The target was a bacterial TnsA endonuclease N-terminal domain-containing protein.

Target sequence: MMERLEADPMVRKWMKRHGITIPWIDGQKHQRRYVPDFFVEYVDGRKVMIEVKDPSRLDSNDVLRKRKAAEMWCRQRGIEYMLATM

Starting antibody Fv, each chain numbered sequentially: VH: QVQLQQSGPELVKPGASVKMSCKASGYTFTNSYMGWVKQRTGQGLEWIGEINPNTGNTYYNEKFKDKATLTADKSSNTAYMQLSSLTSEDSAVYFCARTSNGGLLYYDYWGQGTTVTVSS VL: DIELTQSPASLSASVGETVTITCRASGNIGNQLAWYQQKQGKSPQLLVYKASNLADGVPSRFSGSGSGTQYSLKINSLQPEDFGSYYCQHFSNGFTLTFGGGTKLEIK

The two are predicted to dock like this:
Amino acid sequence: MMERLEADPMVRKWMKRHGITIPWIDGQKHQRRYVPDFFVEYVDGRKVMIEVKDPSRLDSNDVLRKRKAAEMWCRQRGIEYMLATM
Amino acid sequence: QVQLQQSGPELVKPGASVKMSCKASGYTFTNSYMGWVKQRTGQGLEWIGEINPNTGNTYYNEKFKDKATLTADKSSNTAYMQLSSLTSEDSAVYFCARTSNGGLLYYDYWGQGTTVTVSS
Amino acid sequence: DIELTQSPASLSASVGETVTITCRASGNIGNQLAWYQQKQGKSPQLLVYKASNLADGVPSRFSGSGSGTQYSLKINSLQPEDFGSYYCQHFSNGFTLTFGGGTKLEIK
């Protein structure tokens, strides 16, 4: 992922240690926090939060809940949420 | 150039289901939400819901969550909406529309609409 | 949930006139408002996003303005092709997209 971001001329900057945490509720109703893998800013002003997914692994129900919460959280703030494959 | 091509008109009987399509071209399909909007003759726009083709997550207007099912096929760049248990109230034009790359909160391109007529 | 109230519901005006359509939100929406034009028999088209930004290809006679709960779409020097319906739209915190009731613009 880092190599793809460095090579993309439309990426203005990216960071792995972006300091953003996203709250979510697990299947047992516990409040959790989630830090996606990358935060990216494009030259056109788009902001994208990227989670890298291993396509060979099945997603648990809690992973699906986490991602849906993260997508909603990002969209309310004008941030695209994106799954990317390795 | 962005295009959203919707499937043709449907004439269906009450109680049946219908599945319509919205084929996207001219942009990266997984970079935008695909929304669906209902318009009855002479009426305003009603938001049905939308899907993120990248994540597969769906979001519905409460009025439509038991009526509409949204899916997307990344390999064919096509979004689908299925309407179930059709009644005359479902006779309308249905639009697909994508969110803008920079906004996520607005629909910048719309399909031509699919007309559904439920015969009573 | 945010409700959008458009006014007027319908409007008649002559070519060359200036018209203003309003959209009132039930709470502060922070300029996250879009305007759409729908010509009769056609799909809607985006005119304005983020309250005041013109979408690509929209003539400069259209302008959007407002803040907080009060928003307006202004059409200067009305043209025959401007007749149709106009809708405001907001994305609500409940992850619901909401349209205003619409304003039908008829040319005299």

None of these antibodies was made or assayed, so every structure and binding effect is a prediction.

## Mutant 1

With heavy-chain Y59Q/L104F, the complex was predicted to form far less readily. Tyr59, in CDR-H2, had rested against target Lys68, Glu71 and Met72 and hydrogen-bonded to Glu71. Leu104, in CDR-H3, had touched target Glu80 and bonded to Arg75 through its backbone. No reliable pose emerged, perhaps because glutamine lacked the ring's broad surface or phenylalanine was too bulky.

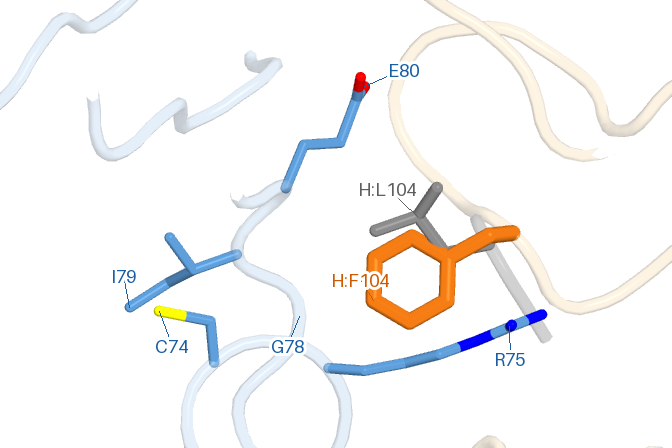
Heavy-chain L104F near target Arg75 and Glu80, with the old side chain gray, the new one orange and target residues blue. Throughout, dashed lines are the polar contacts of just the one model drawn; a bond that most other predictions lack is treated as absent in the text.

## Mutant 2

Carrying heavy-chain N52K/G102L/Y106H, the binder outperformed the starting template in predicted binding and replaced it. In CDR-H2, Asn52 had hydrogen-bonded to target Glu71; the longer, positive Lys52 still lay against Glu71 but formed a salt bridge with Glu80. That charge pair was a plausible cause, though not isolated. In CDR-H3, Leu102 only grazed target Asp44, and position 106 made no lasting contact.

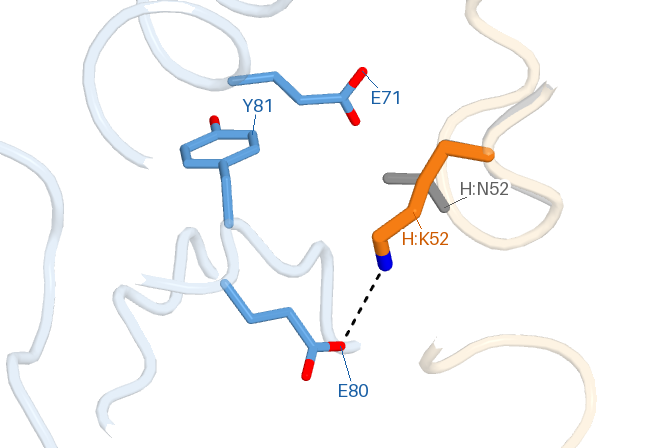
Heavy-chain N52K with target Glu71, Glu80 and Tyr81.

## Mutant 3

Heavy-chain L102Q/L105Y/light-chain Q32G was expected to weaken binding greatly. In CDR-H3, Leu102 and Leu105 had merely brushed target Asp44 and Arg75, respectively, while Gln32 in CDR-L1 had no stable contact. Such faint contacts did not explain why the mutant could not be placed confidently.

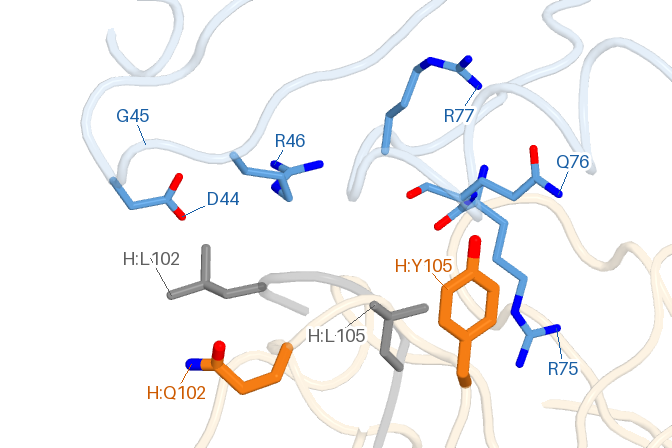
Heavy-chain L102Q/L105Y near target Asp44, Arg46 and Arg75.

## Mutant 4

Per the model, heavy-chain L102Q/L105Y probably impaired recognition severely. Again there was no dependable pose, so the light-chain mutation had not been needed for the loss. The two CDR-H3 mutations sufficed, possibly by altering the loop's shape.

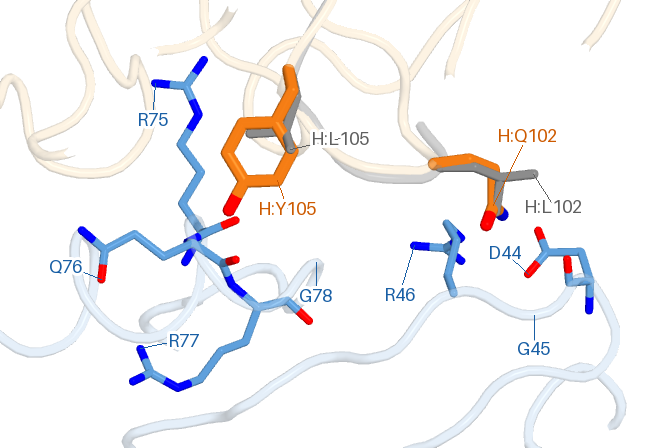
Heavy-chain L102Q/L105Y, laid onto the template's pose, near target Asp44 and Arg75.

## Mutant 5

The heavy-chain L105Y/light-chain G94R change seemed to help predicted binding greatly, and this mutant became the template. Where leucine had scarcely reached target Arg75, Tyr105 packed against it and hydrogen-bonded to the backbone of Arg75 and Gly78. Tyrosine suited this helix end, offering a flat ring and a hydroxyl for exposed backbone groups.

Arg94, in CDR-L3, made no persistent contact, although an indirect contribution remained possible. In hindsight, L102Q was the likelier liability in mutants 3 and 4.

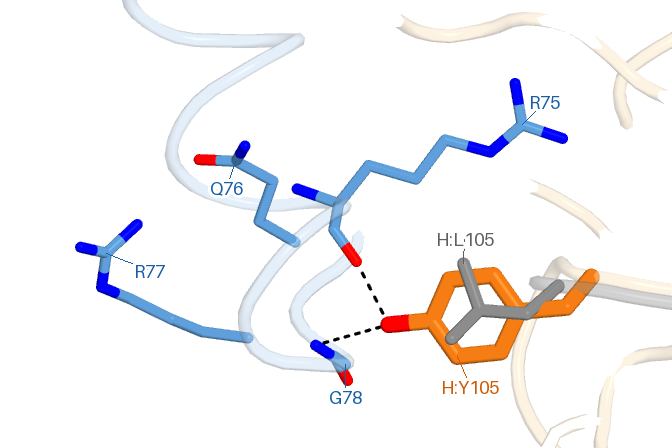
Heavy-chain L105Y with target Arg75, Gln76, Arg77 and Gly78.

## Mutant 6

The heavy-chain Y33H/Y59F/L104M mutant was dropped, with far worse predicted binding and no credible pose. Tyr33, in CDR-H1, had packed against target Glu71 and Arg75, and histidine offered a smaller ring. Phe59 lacked the hydroxyl for bonding to target Glu71, while flexible methionine replaced the branched Leu104 beside Arg75 and Glu80. Any of these could have been responsible.

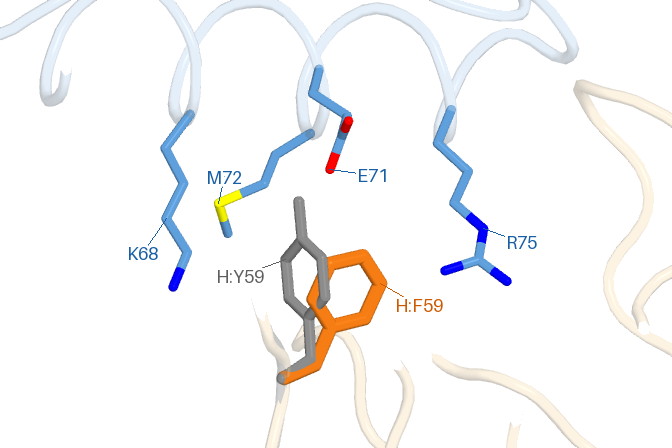
Heavy-chain Y59F, laid onto the template's pose, near target Lys68, Glu71 and Met72.

## Mutant 7

Given heavy-chain N31M/light-chain F91D, the complex was predicted to assemble much less readily. Asn31, in CDR-H1, had touched target Met82, and Phe91, in CDR-L3, had lain against Arg75. Aspartate might in principle pair with arginine, but no trustworthy pose resulted. Losing the ring may have mattered, as may lengthening residue 31.

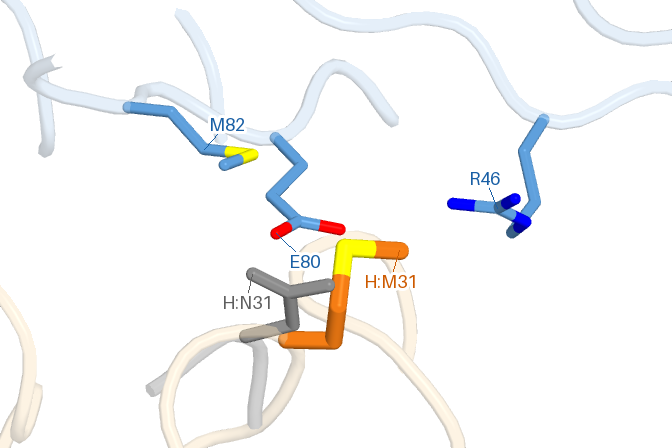
Heavy-chain N31M, laid onto the template's pose, near target Arg46, Glu80 and Met82.

## Mutant 8

The binder bearing heavy-chain Y33S/N57R/light-chain F95E fell far below the template in predicted binding, and its placement was uncertain. The mutations removed the Tyr33 ring and that of Phe95, in CDR-L3, which had covered target Met72 and Gln76. Asn57, in CDR-H2, had hydrogen-bonded to target Glu71 and touched Lys68, whose charge might repel an arginine.

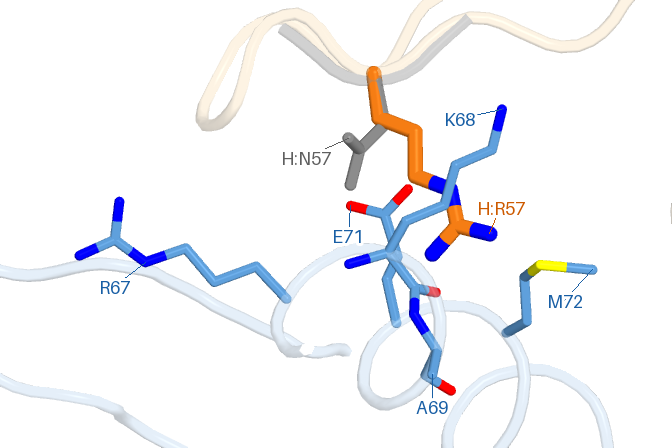
Heavy-chain N57R, laid onto the template's pose, near target Arg67, Lys68 and Glu71.

## Mutant 9

Heavy-chain K52N/N101L/light-chain F95Y was computed to weaken binding markedly. Asn52 traded the salt bridge with target Glu80 for a hydrogen bond to Glu71, and CDR-H3 residue 101 only skimmed Arg46 before and after. Tyr95 kept target Met72 and lost Gln76, instead packing against and hydrogen-bonding to Arg75. New hydrogen bonds thus did not guarantee a better prediction.

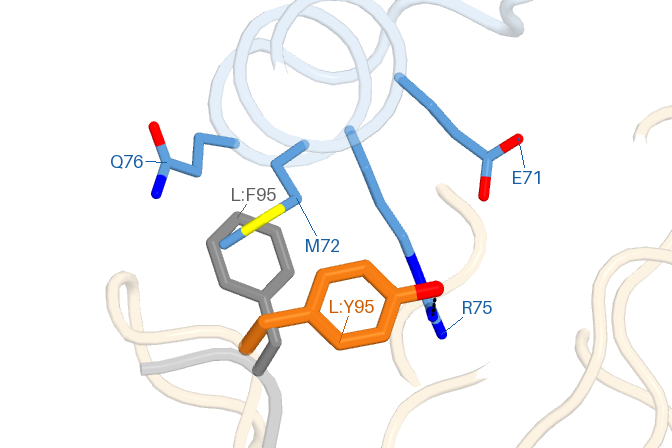
Light-chain F95Y with target Met72, Arg75 and Gln76.

## Mutant 10

According to the model, heavy-chain E50F/T55S/light-chain F95V probably damaged recognition badly, leaving no convincing pose. In CDR-H2, Glu50 had formed a salt bridge with target Arg75, which phenylalanine could not do. Thr55 had bonded to target Glu71 and packed against Tyr81 and Leu83; serine kept its hydroxyl but lacked its methyl. Val95 offered target Met72 less surface.

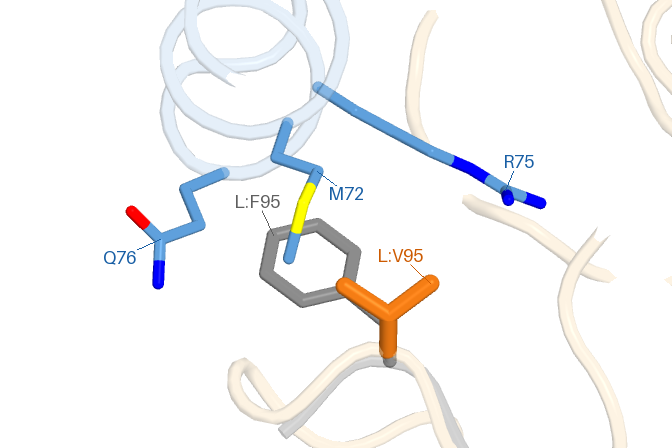
Light-chain F95V, laid onto the template's pose, near target Met72, Arg75 and Gln76.

## Mutant 11

The heavy-chain K52R/L104W change appeared to hurt predicted binding a great deal. Arginine preserved the charge that had paired with target Glu80, though in a broader group, and tryptophan added much bulk where Leu104 had met Arg75 and Glu80. Crowding was plausible, but the pose was too uncertain to tell.

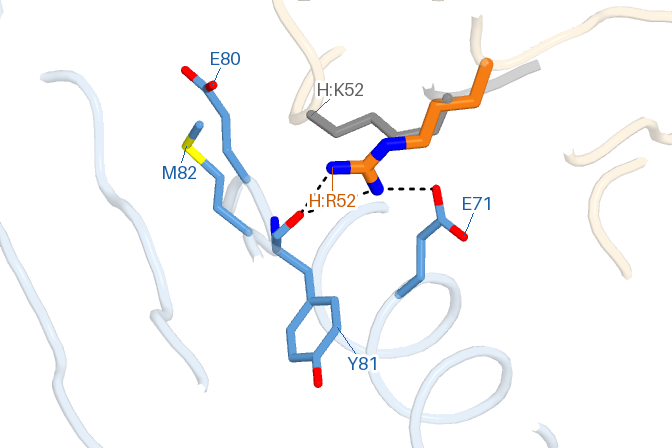
Heavy-chain K52R near target Glu71, Glu80 and Met82.

## Mutant 12

The heavy-chain K52N/N57S/light-chain N93Q mutant brought neither gain nor loss in predicted binding, so the template stayed. Asn52 again bonded to target Glu71 in place of the Glu80 bridge, and Ser57 kept its Glu71 bond with less packing. In CDR-L3, Gln93 retained its backbone bond to target Gln76 and added another hydrogen bond to it.

Heavy-chain Asn101 and Leu102 now reached target Glu80, perhaps compensating, while Tyr105 lost its bond to Gly78. The Lys52 bridge was evidently dispensable here, which cast suspicion on the other mutations in mutant 9.

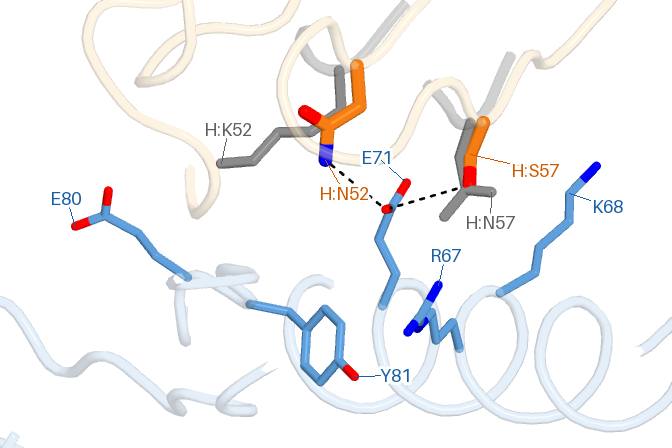
Heavy-chain K52N/N57S with target Lys68, Glu71 and Glu80.

## Mutant 13

After heavy-chain E50D/N54Y/N57W, the complex was expected to form far less easily, and no firm pose was found. The shorter Asp50 may have failed to reach target Arg75. Large rings also replaced two compact CDR-H2 residues: Asn57, beside target Lys68 and Glu71, and Asn54, which had packed against Met82 and Leu83 and bonded to the Leu83 backbone.

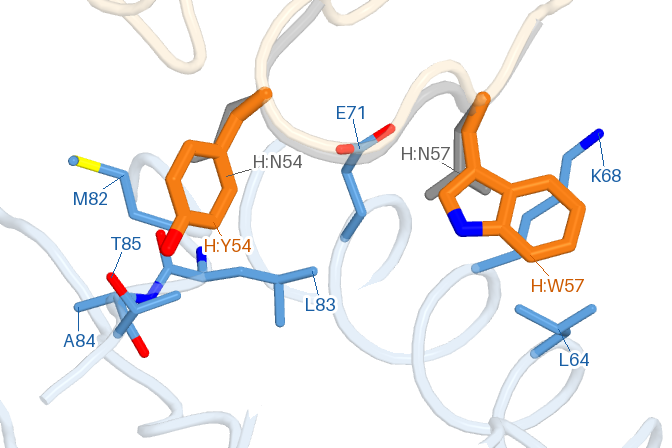
Heavy-chain N54Y/N57W, laid onto the template's pose, near target Lys68, Glu71, Met82 and Leu83.

## Mutant 14

With heavy-chain Y33K/light-chain F91Y/F95W, the binder greatly underperformed the template in modelled binding and lacked a reliable pose. Lys33 put a positive charge where a ring had met target Arg75. Both light-chain positions stayed aromatic but grew, possibly crowding target Met72, Arg75 and Gln76.

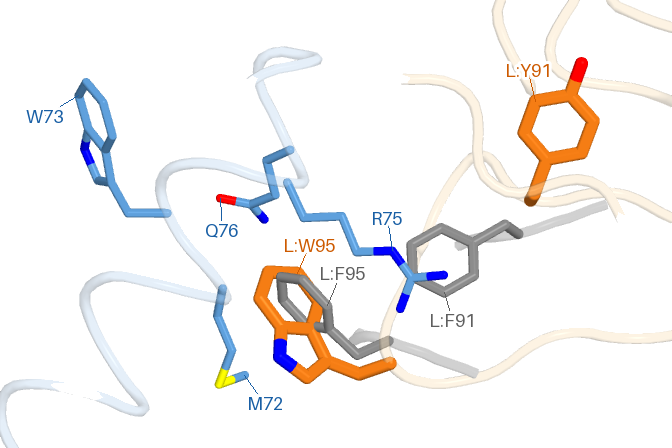
Light-chain F91Y/F95W, laid onto the template's pose, near target Met72, Arg75 and Gln76.

## Mutant 15

Heavy-chain Y33E/Y59L/light-chain F91R was predicted to weaken binding sharply. No dependable pose remained once these rings had left the target helix. Glu33 risked repelling target Glu71, Arg91 risked repelling Arg75, and Leu59 had no hydroxyl to offer Glu71.

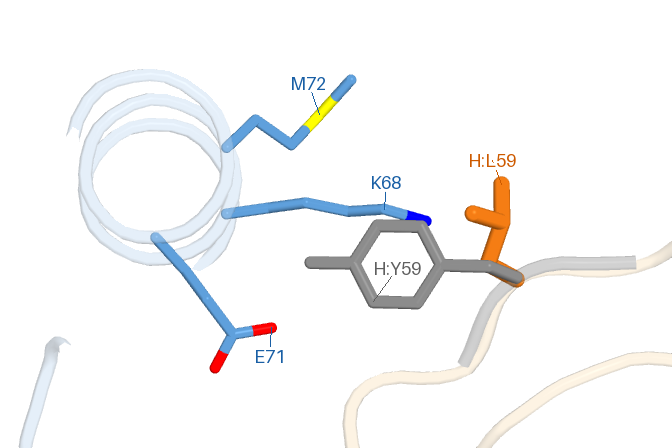
Heavy-chain Y59L, laid onto the template's pose, near target Lys68, Glu71 and Met72.

## Mutant 16

In the model, heavy-chain Y33E/Y59L/light-chain F95D probably impaired recognition heavily, again without a credible pose. Restoring light-chain Phe91 did not rescue the heavy-chain pair. That comparison was inconclusive, however, because charged Asp95 now replaced the ring against hydrophobic target Met72.

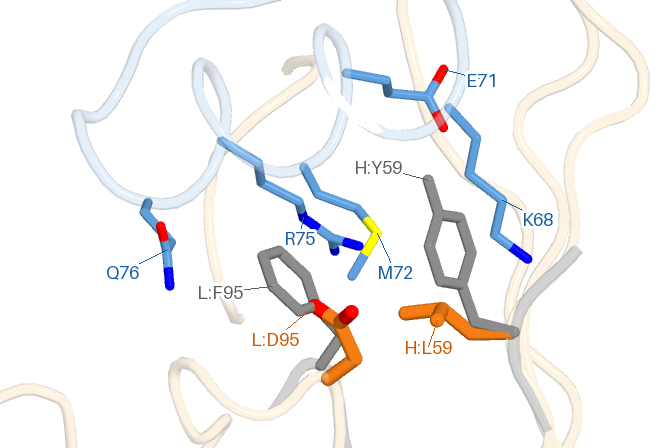
Heavy-chain Y59L/light-chain F95D, laid onto the template's pose, near target Glu71, Met72 and Gln76.

## Mutant 17

The heavy-chain Y33F/K52G change seemed to harm predicted binding greatly, and the mutant could not be positioned with confidence. Phe33 kept the ring that had met target Glu71 and Arg75 but lacked the hydroxyl. Gly52 had no side chain for either Glu71 or Glu80. Since asparagine had been tolerated there in mutant 12, the lost bridge alone seemed an insufficient explanation.

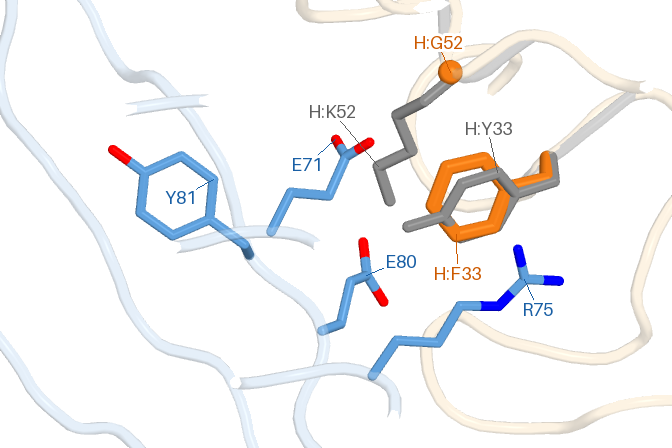
Heavy-chain Y33F/K52G, laid onto the template's pose, near target Glu71, Arg75 and Glu80.

## Mutant 18

The heavy-chain N54A/light-chain F95Y mutant was set aside, as it was predicted to bind far worse. Ala54 lost the packing against target Met82 and Leu83 and the bond to the Leu83 backbone, while neighboring Thr55 released Tyr81. Tyr95 touched only target Met72. Both a looser hold on the strand and F95Y, shared with mutant 9, could have contributed.

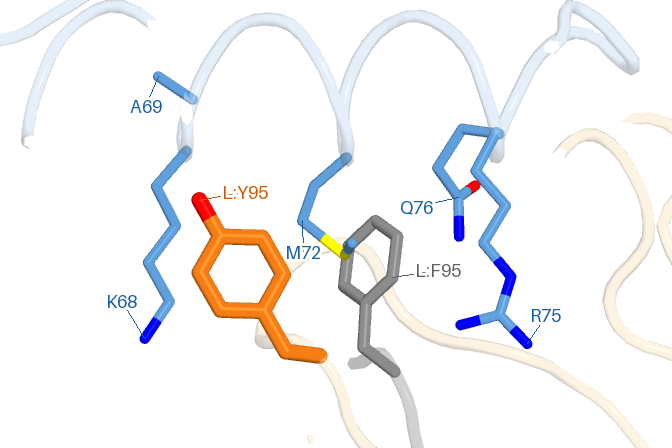
Light-chain F95Y with target Met72, Arg75 and Gln76.

## The final design

Mutant 5 was best overall, carrying heavy-chain N52K/G102L/L105Y/Y106H and light-chain G94R. Its predicted binding far exceeded that of the starting antibody, although the modelled interface was only moderately certain.

Final sequence: VH: QVQLQQSGPELVKPGASVKMSCKASGYTFTNSYMGWVKQRTGQGLEWIGEIKPNTGNTYYNEKFKDKATLTADKSSNTAYMQLSSLTSEDSAVYFCARTSNLGLYHYDYWGQGTTVTVSS VL: DIELTQSPASLSASVGETVTITCRASGNIGNQLAWYQQKQGKSPQLLVYKASNLADGVPSRFSGSGSGTQYSLKINSLQPEDFGSYYCQHFSNRFTLTFGGGTKLEIK

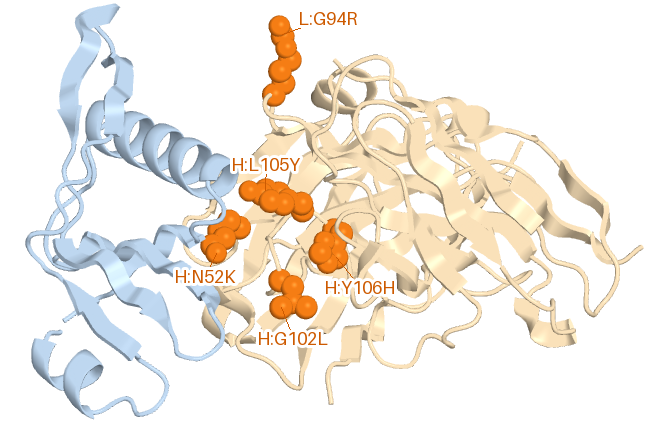
The whole final complex, with the target pale blue, the binder pale orange and side chains differing from the start as orange spheres.

The predictions favored aromatic residues along the target helix: heavy-chain Tyr33 against Glu71 and Arg75, heavy-chain Tyr59 against Lys68 and Met72, light-chain Phe91 against Arg75, and light-chain Phe95 against Met72 and Gln76. Target Arg75 was also held by the negative charge of heavy-chain Glu50, by Leu104, and by the ring and hydrogen bonds of Tyr105.

Compact polar residues suited heavy-chain positions 54, 55 and 57, where they bonded to target Glu71 or the Leu83 backbone. Heavy-chain position 52 favored lysine reaching target Glu80, though asparagine with Ser57 and light-chain Gln93 was predicted to do about as well.

Because mutations always came in groups, these preferences remained inferences. The predictions argued against replacing the original interface rings, even conservatively, and against altering heavy-chain Glu50, Asn54 or Leu104, placing glutamine at 102, or enlarging residue 57.